# Designing a minibinder against the ribonuclease VapC

The target is the bacterial ribonuclease VapC: MTYLLDTSVVAELRKGSRANPHLRAWFAALAPDAIVLSVLTIGEVRRGIERVRRRDPAAAKALDRWLRRLLVDHGDRIVGIDRQVAEEWGRLNVPDPLPVIDGLLAATATVHGLVLATRNVGDVARSGAEVVNPFEA

The starting design is a 71-residue helical minibinder: MYKNLTKEEKEKPEFRFIIYTAYAEIENALENGGEITEEQYEILAAYAKFEPTEETRELLKKAKEYIEKNR

Co-folded model of the target and the binder:
């Protein structure tokens, strides 16, 4: 089973040993190659870091270091938005559109045969993508 | 807690994410002040046994010295 982690999951995992215990237990059971990240999630994490930088440059610098190590270790398992994903996104947004990022993540998961791991199952519930909330046992 | 992890356990995503956080927090404390906890040090030490790069060894040494100075 291979999982696409959304920003809610990645942001919580950044807490390390202090992360939500249900999420940690779920994550600890995964094989080394069981996770995939979207370029969209990387972009959202970067956006969050830049918001922090406006208030607290030292904290942002620490977050930069954290993100750099994540990218070094997981660079070969970061997926982008190609034509296949874009077409799936178009299909799932009719008749009722999703928020753009959520729809693109759901489309990515569907195209690549991944389970979307998110705190916010309701946001993607009608997408047809397979979804899990690892914050709940 | 982290002293006796196998090579396989250290390669698992959960441990890798814990390392990213501990590494970043230790670097921040060395540059900007603050506490390095015993748990953070143990995580880095476990990683250094598995991935003994010059960078990691130097950071572990600096962290140990910092903790001893700030007791």
């Amino acid at each position: 089973m291979t999982y696409l982690l959304d920003t809610s999951v990645v942001a919580e995992l950044r807490k390390g040993s202090r992360a939500n215990p249900h999420l940690r237990a779920w994550f600890a059971a995964l094989a080394p190659d069981a996770i995939v990240l979207s370029v969209l999630t990387i972009g959202e994490v970067r956006r969050g870091i830049e918001r922090v930088r406006r208030r607290d440059p030292a904290a942002a610098k620490a977050l930069d270091r954290w993100l750099r190590r994540l990218l070094v270790d997981h660079g070969d398992r970061i997926v982008g938005i190609d034509r296949q994903v874009a077409e799936e996104w178009g299909r799932l947004n009719v008749p009722d559109p999703l928020p753009v990022i959520d729809g693109l993540l759901a489309a990515t998961a569907t195209v690549h045969g991944l389970v979307l791991a998110t705190r916010n199952v309701g946001d993607v519930a009608r997408s047809g993508a397979e979804v899990v909330n690892p914050f709940e046992a | 807690m982290y002293k006796n992890l196998t090579k396989e356990e250290k390669e698992k995503p959960e441990f890798r994410f814990i390392i990213y956080t501990a590494y970043a927090e230790i670097e921040n404390a060395l540059e900007n002040g603050g506490e390095i906890t015993e748990e953070q040090y143990e995580i880095l030490a476990a990683y250094a046994k598995f991935e003994p790069t010059e960078e990691t060894r130097e950071l572990l040494k600096k962290a140990k010295e910092y903790i001893e100075k700030n007791r």

The binder lays its second helix across a mostly helical patch of VapC. The patch includes hydrophobic residues such as Leu13, Phe27, Trp66 and Leu70, a loop from Gly16 to Arg18, and charged residues including Arg24, Arg65, Arg69 and Asp73. All structures and binding effects described here are computed, and none has been measured. Each mutant is built on, and compared with, the current lead, meaning the best design up to that point.

1. The first mutant changes binder arginine 16 to tyrosine. The arginine, on the second helix, forms a salt bridge with the target's Asp73. Predicted binding is greatly reduced, and the calculation finds no reliable placement for the binder. Tyrosine has no positive charge to offer the aspartate, so the loss of that pairing is a likely cause.

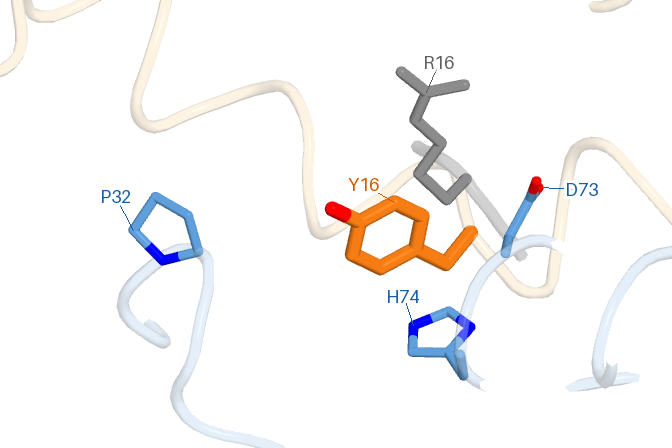
Arginine 16 to tyrosine near target Pro32, Asp73 and His74, with the old side chain in gray, the new one in orange and target residues in blue. Here and below, any dashes link polar atoms that lie close in one sampled model; the text follows the consensus of the predictions, so the two can differ.

2. Binder phenylalanine 17 to tyrosine adds a hydroxyl to a ring nestled among target Leu13, Phe27, Ile35, Trp66, Leu70 and His74. This mutant is predicted to bind more weakly, and its position on the target is uncertain. Burying a hydroxyl is costly unless it meets a hydrogen-bond partner, and this one may point the wrong way to find one.

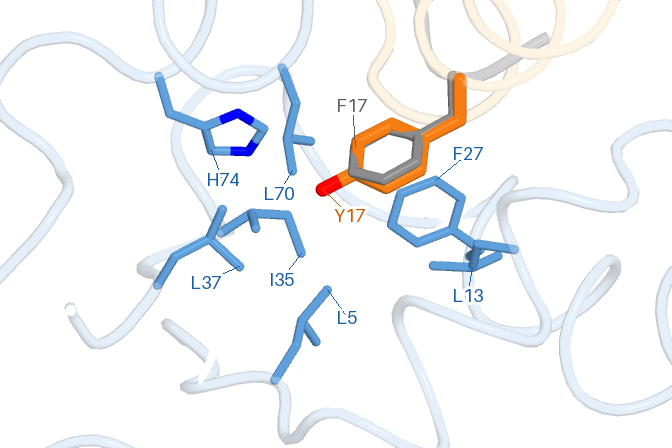
Phenylalanine 17 to tyrosine, with target residues including Leu13, Phe27, Leu70 and His74.

3. Near the start of the same helix, binder glutamate 14 to proline replaces a residue that pairs with target Arg24 and rests against Phe27 and Ala28. The calculation strongly disfavors the change and yields no dependable complex. Proline cannot make the salt bridge, and its rigid ring, directly after the binder's Pro13, may also distort the backbone.

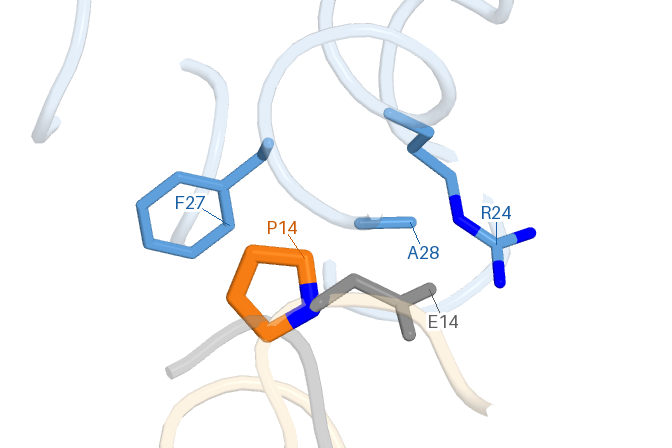
Glutamate 14 to proline, overlaid on the earlier design's pose, beside target Arg24, Phe27 and Ala28.

4. Binder tyrosine 23 to methionine alters a mid-helix side chain that lies against target Arg69. Predicted binding is improved, and this mutant becomes the current lead. Methionine touches the same arginine, so no new partner at this position explains the gain. A slim, flexible chain may simply fit along Arg69 better than a rigid ring.

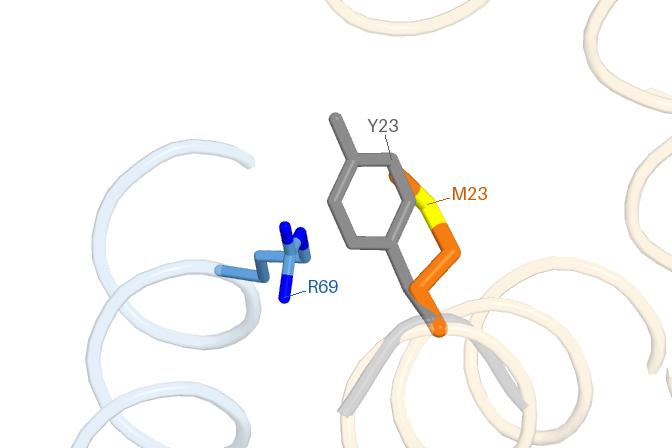
Tyrosine 23 to methionine next to target Arg69.

5. This mutant combines binder arginine 16 to glutamine, tyrosine 20 to methionine and glutamate 55 to alanine. Arg16 pairs with target Asp73, and Glu55, on the fourth helix, with target Arg69. Binder Tyr20 contacts target Trp66, Arg69 and Leu70, and hydrogen-bonds to Asp73 and His74. The combination is computed to be highly unfavorable, with no trustworthy binding arrangement. Each replacement takes away a charged or hydrogen-bonding group, but their separate costs are unknown.

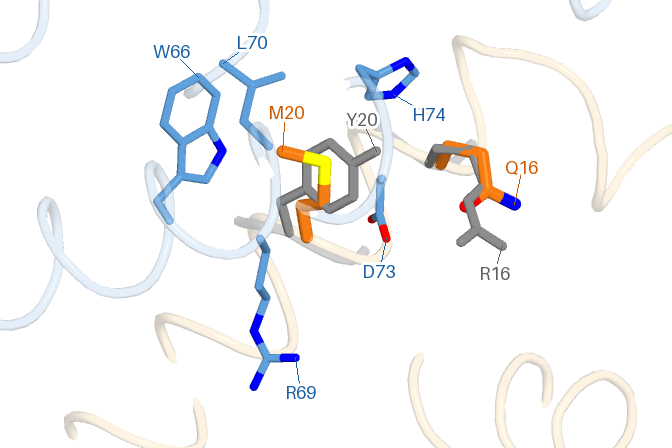
Tyrosine 20 to methionine and arginine 16 to glutamine, with target Trp66, Arg69, Leu70, Asp73 and His74.

6. Binder phenylalanine 50 to leucine falls on the third helix, at a position with no consistent contact with VapC. The mutant is predicted to bind more tightly and takes over as the current lead, keeping Met23. Leucine makes no lasting contact either, so the interface does not explain the result. An effect on how the binder's own helices pack is possible.

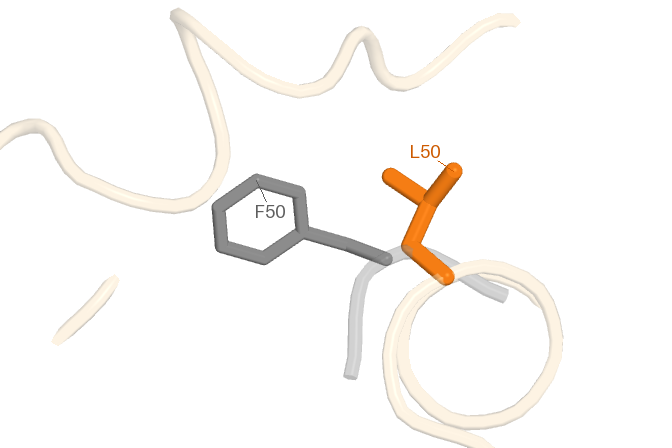
Phenylalanine 50 to leucine, with no target residue near enough to draw.

7. Binder methionine 23 to threonine revisits the side chain lying along target Arg69. Predicted binding is reduced, even though threonine forms a hydrogen bond to that arginine. An exposed hydrogen bond competes with water and may be worth less than methionine's packing. Threonine's branched side chain is also less suited to a helix.

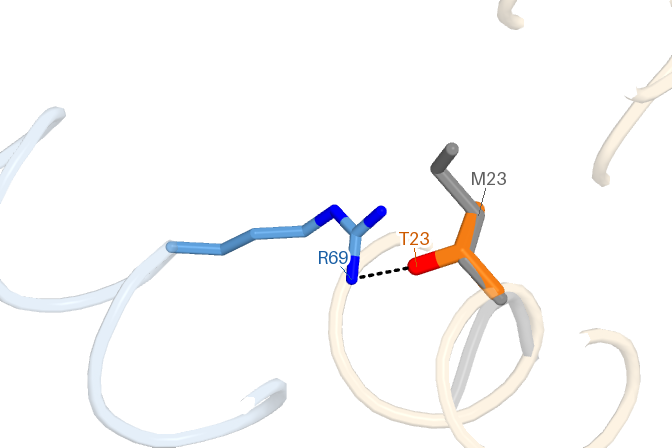
Methionine 23 to threonine beside target Arg69.

8. Binder glutamate 31 to lysine reverses a charge that forms salt bridges with target Lys61 and Arg65. The replacement is disfavored by the calculation. The lysine rests on target Ala58, and the binder picks up contacts with target Lys15, Ala59 and Ala62. Meanwhile, binder Tyr20 loses its packing against target Trp66 and Leu70 and its hydrogen bond to His74. Repulsion between like charges probably shifts the helix, at a cost the new contacts do not repay.

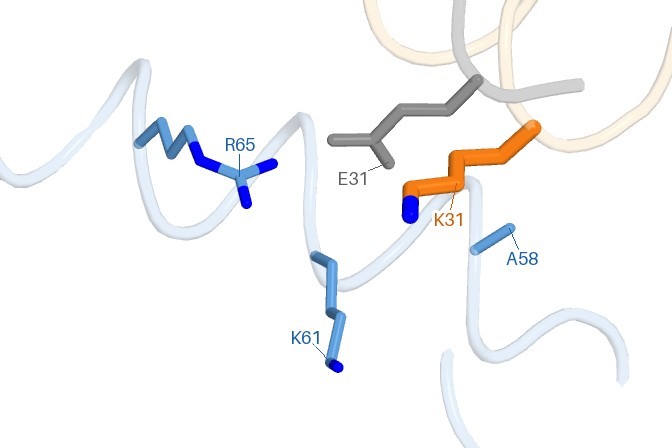
Glutamate 31 to lysine, with target Ala58, Lys61 and Arg65.

9. Here the binder changes are glutamate 14 to tyrosine, threonine 21 to alanine and glutamate 27 to tryptophan. Glu14 pairs with target Arg24, and Glu27 with target Arg65 and Arg69. Thr21 hydrogen-bonds to the backbone of target Arg14 and touches Gly16. Predicted binding is sharply reduced, and no convincing complex emerges. Large neutral rings are probably poor substitutes for acids facing arginines, though the missing threonine hydroxyl could matter too.

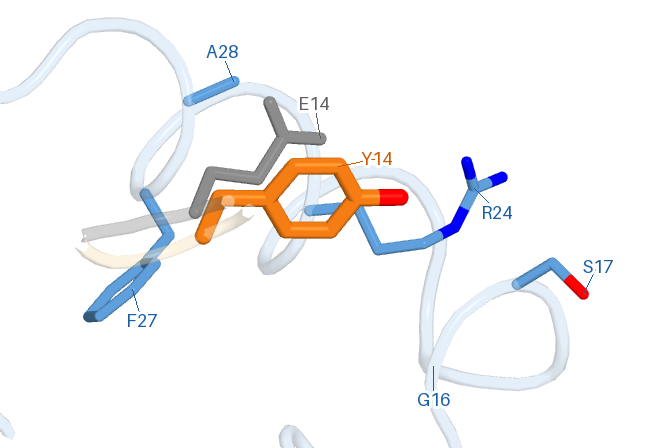
Glutamate 14 to tyrosine, with target Gly16, Ser17, Arg24, Phe27 and Ala28.

10. Binder arginine 16 to asparagine is joined by alanine 24 to valine and glutamate 25 to glutamine. The original residues respectively pair with target Asp73, sit against Trp66 and pair with Arg18. This mutant is predicted to bind far more weakly, and the model cannot place it with confidence. Neutral amides cannot preserve the salt bridges, and valine adds bulk close to the helix backbone. Any of these could contribute.

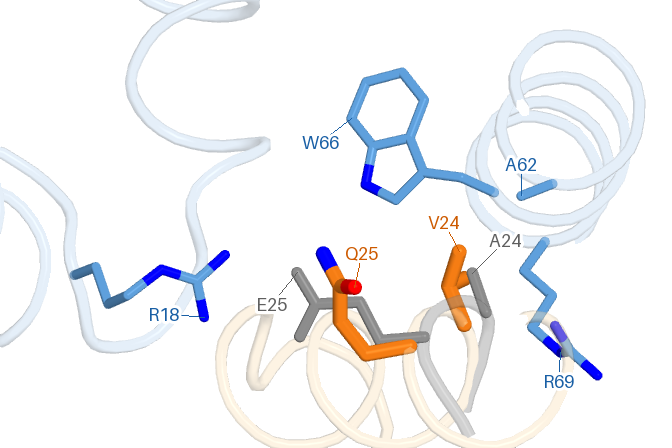
Alanine 24 to valine and glutamate 25 to glutamine, overlaid on the earlier design's pose, with target Arg18, Ala62, Trp66 and Arg69.

11. The next mutant carries binder proline 13 to alanine, isoleucine 18 to histidine and methionine 23 to tryptophan. Pro13 fits against target Phe27, Ala31, Pro32 and Ile35, Ile18 covers target Gly16 and Ser17, and Met23 meets target Arg69. The calculation strongly disfavors the set and leaves the binding geometry unresolved. Plausible causes include less hydrophobic surface at 13, more polarity at 18 and the return of a ring at 23.

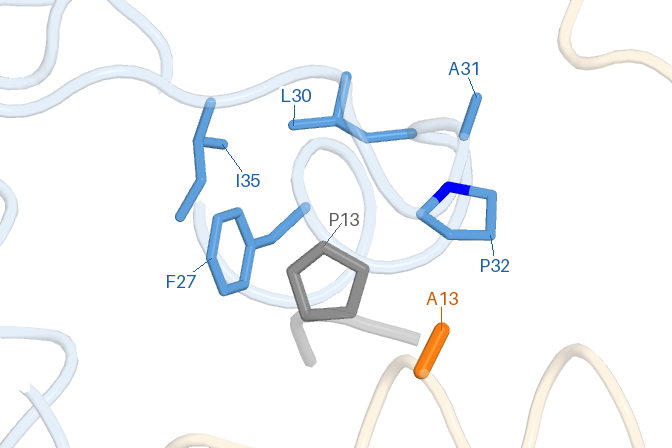
Proline 13 to alanine, overlaid on the earlier design's pose, with target Phe27, Leu30, Ala31, Pro32 and Ile35.

12. Binder alanine 24 to leucine enlarges the small side chain facing target Trp66. The change is computed to be unfavorable. Leucine keeps that contact and also reaches target Arg14, Ala62 and Leu63. However, binder Tyr20 and Glu39 lose their hydrogen bonds to target His74 and Ser17, respectively, and binder Asn28 leaves target Ala62. The extra bulk seems to act as a wedge, adding local contact while loosening the fit elsewhere.

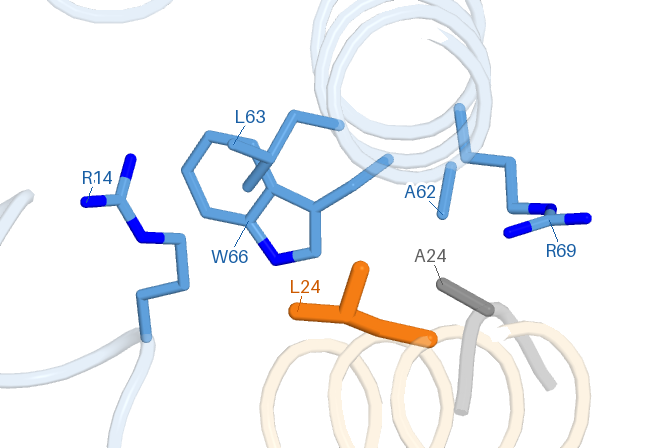
Alanine 24 to leucine among target Arg14, Ala62, Leu63, Trp66 and Arg69.

13. Binder glutamate 55 to tryptophan replaces the fourth-helix residue that forms a salt bridge with target Arg69. Predicted binding is much reduced. Tryptophan can stack against arginine, but here it only grazes the side chain. The binder apparently gives up a useful charge pair and gets little in return.

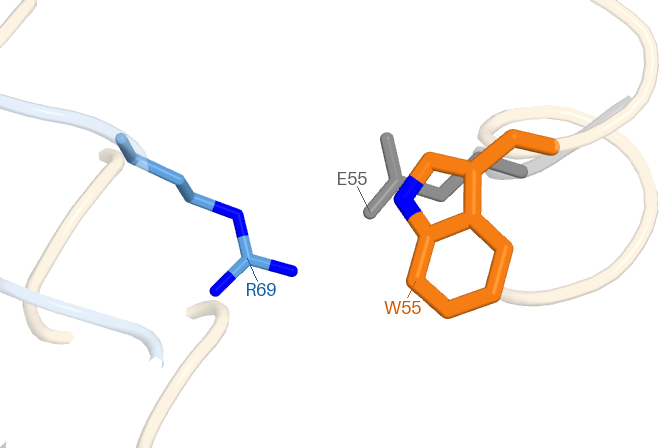
Glutamate 55 to tryptophan near target Arg69.

14. This mutant changes binder tyrosine 20 to phenylalanine, threonine 21 to tyrosine and methionine 23 to phenylalanine. Tyr20 hydrogen-bonds to target Asp73 and His74, Thr21 does so to the backbone of target Arg14, and Met23 leans on target Arg69. Much weaker binding is predicted, with no well-defined complex. Phenylalanine lacks the hydroxyl of Tyr20, and a ring at 21 may crowd the target's backbone, but neither effect is isolated.

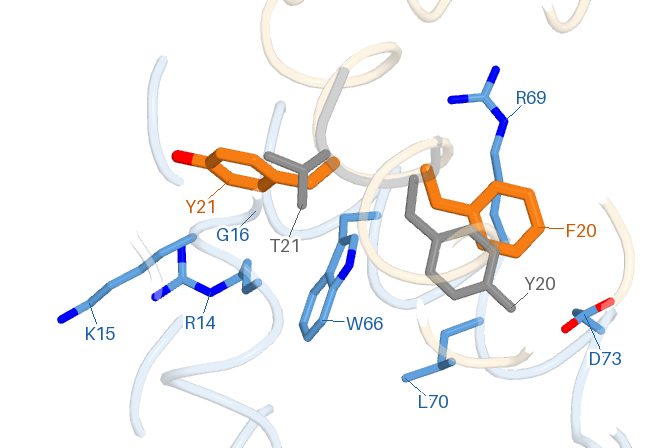
Tyrosine 20 to phenylalanine and threonine 21 to tyrosine, with target residues including Arg14, Gly16, Trp66 and Asp73.

15. Binder alanine 24 to arginine comes with glutamate 27 to glutamine and glutamate 55 to asparagine. Ala24 faces target Trp66, Glu27 pairs with target Arg65 and Arg69, and Glu55 also pairs with Arg69. The mutant is computed to be very unfavorable, and its docking is unreliable. Together the replacements strip negative charge from a surface facing arginines and add a bulky positive group, which probably harms both charge matching and fit.

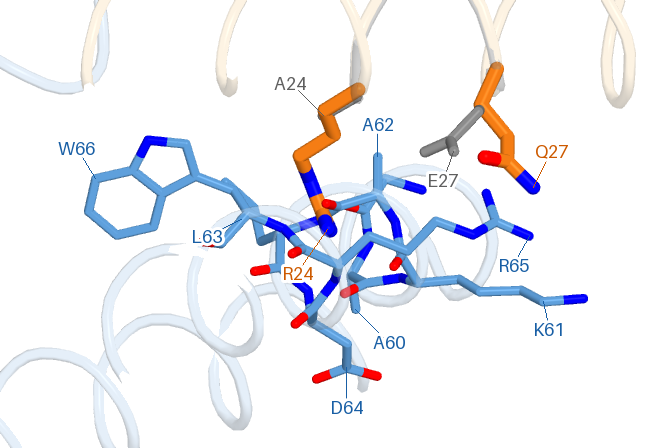
Alanine 24 to arginine and glutamate 27 to glutamine, overlaid on the earlier design's pose, beside target residues Ala59 through Trp66.

16. The replacements here are binder lysine 3 to glutamate, phenylalanine 17 to tryptophan and isoleucine 18 to leucine. Lys3, in a loop, has no regular target partner. In the current lead, Phe17 touches target Leu13, Phe27, Trp66 and Leu70, while Ile18 covers target Gly16 and Ser17. Predicted binding is improved, and all three replacements pass into the current lead. Glu3 makes no consistent contact, and Leu18 keeps isoleucine's partners. Trp17 gives up target Trp66, keeps the others, reaches Leu5 and Val10, and both touches and hydrogen-bonds to His74. Its larger ring may fill the pocket while placing a polar group more usefully than tyrosine does, although no mutant tests it alone.

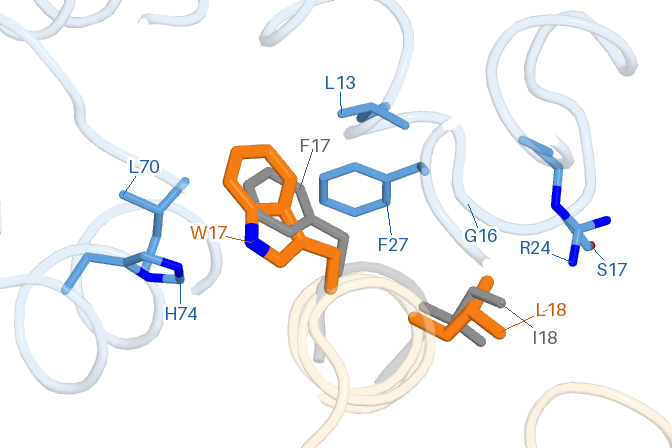
Phenylalanine 17 to tryptophan and isoleucine 18 to leucine, with target residues including Leu13, Gly16, Ser17, Phe27, Leu70 and His74.

17. Binder glutamate 27 to alanine shortens a side chain that lies against target Arg65 and forms salt bridges with it and Arg69. The calculation disfavors this mutant. Alanine still touches Arg65 but cannot pair with either arginine, which suggests that the charge matters beyond simple contact.

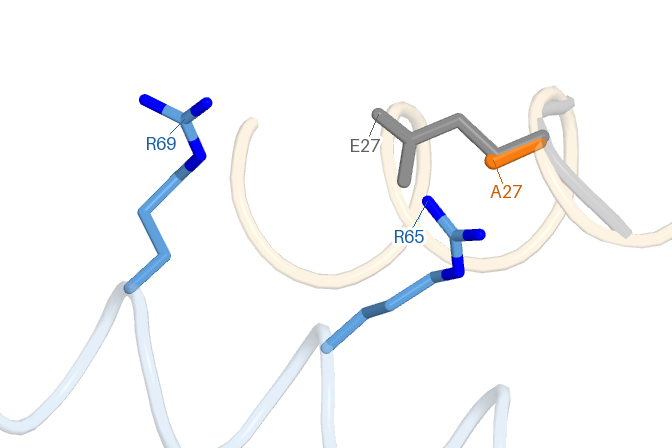
Glutamate 27 to alanine, with target Arg65 and Arg69.

The best design overall is mutant 16, which differs from the start by Glu3, Trp17, Leu18, Met23 and Leu50. It is predicted to bind much more tightly than the starting design, and its interface is modelled with confidence.

Its sequence is: MYENLTKEEKEKPEFRWLIYTAMAEIENALENGGEITEEQYEILAAYAKLEPTEETRELLKKAKEYIEKNR

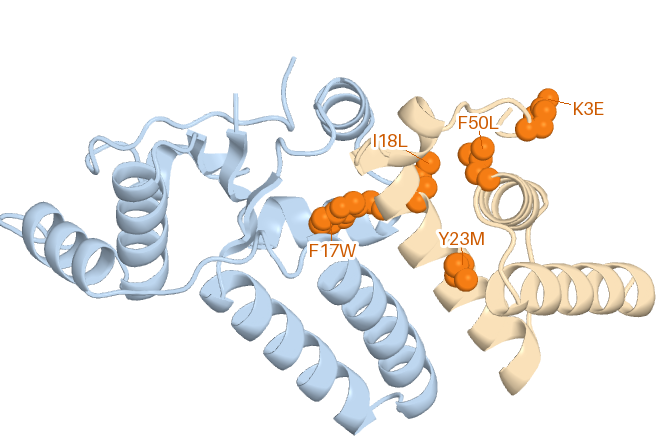
The final complex, with the target in pale blue, the binder in pale orange and side chains that differ from the start as orange spheres.

The predictions favor a binder whose second helix sets aromatic side chains into VapC's hydrophobic patch. The best design has tryptophan at 17, reaching target Leu5, Val10 and His74, and tyrosine at 20, hydrogen-bonding to target Asp73 and His74. Flexible methionine is preferred at 23 and small alanine at 24, while leucine at 50 is favored for reasons the contacts do not reveal. Binder Pro13, Leu18 and Thr21 round out the modelled fit, though these positions, like 20, are only varied in combinations.

Around this core, the calculations favor matched charges: binder Arg16 opposite target Asp73, Glu14 opposite target Arg24, and Glu27, Glu31 and Glu55 facing the target's basic stretch around Arg65 and Arg69. Binder Glu25 also pairs with target Arg18, but is not tested alone. The predictions argue against removing or reversing these charges, placing proline at 14 or tyrosine at 17, and adding bulk at 24, where extra contact comes at the expense of hydrogen bonds elsewhere.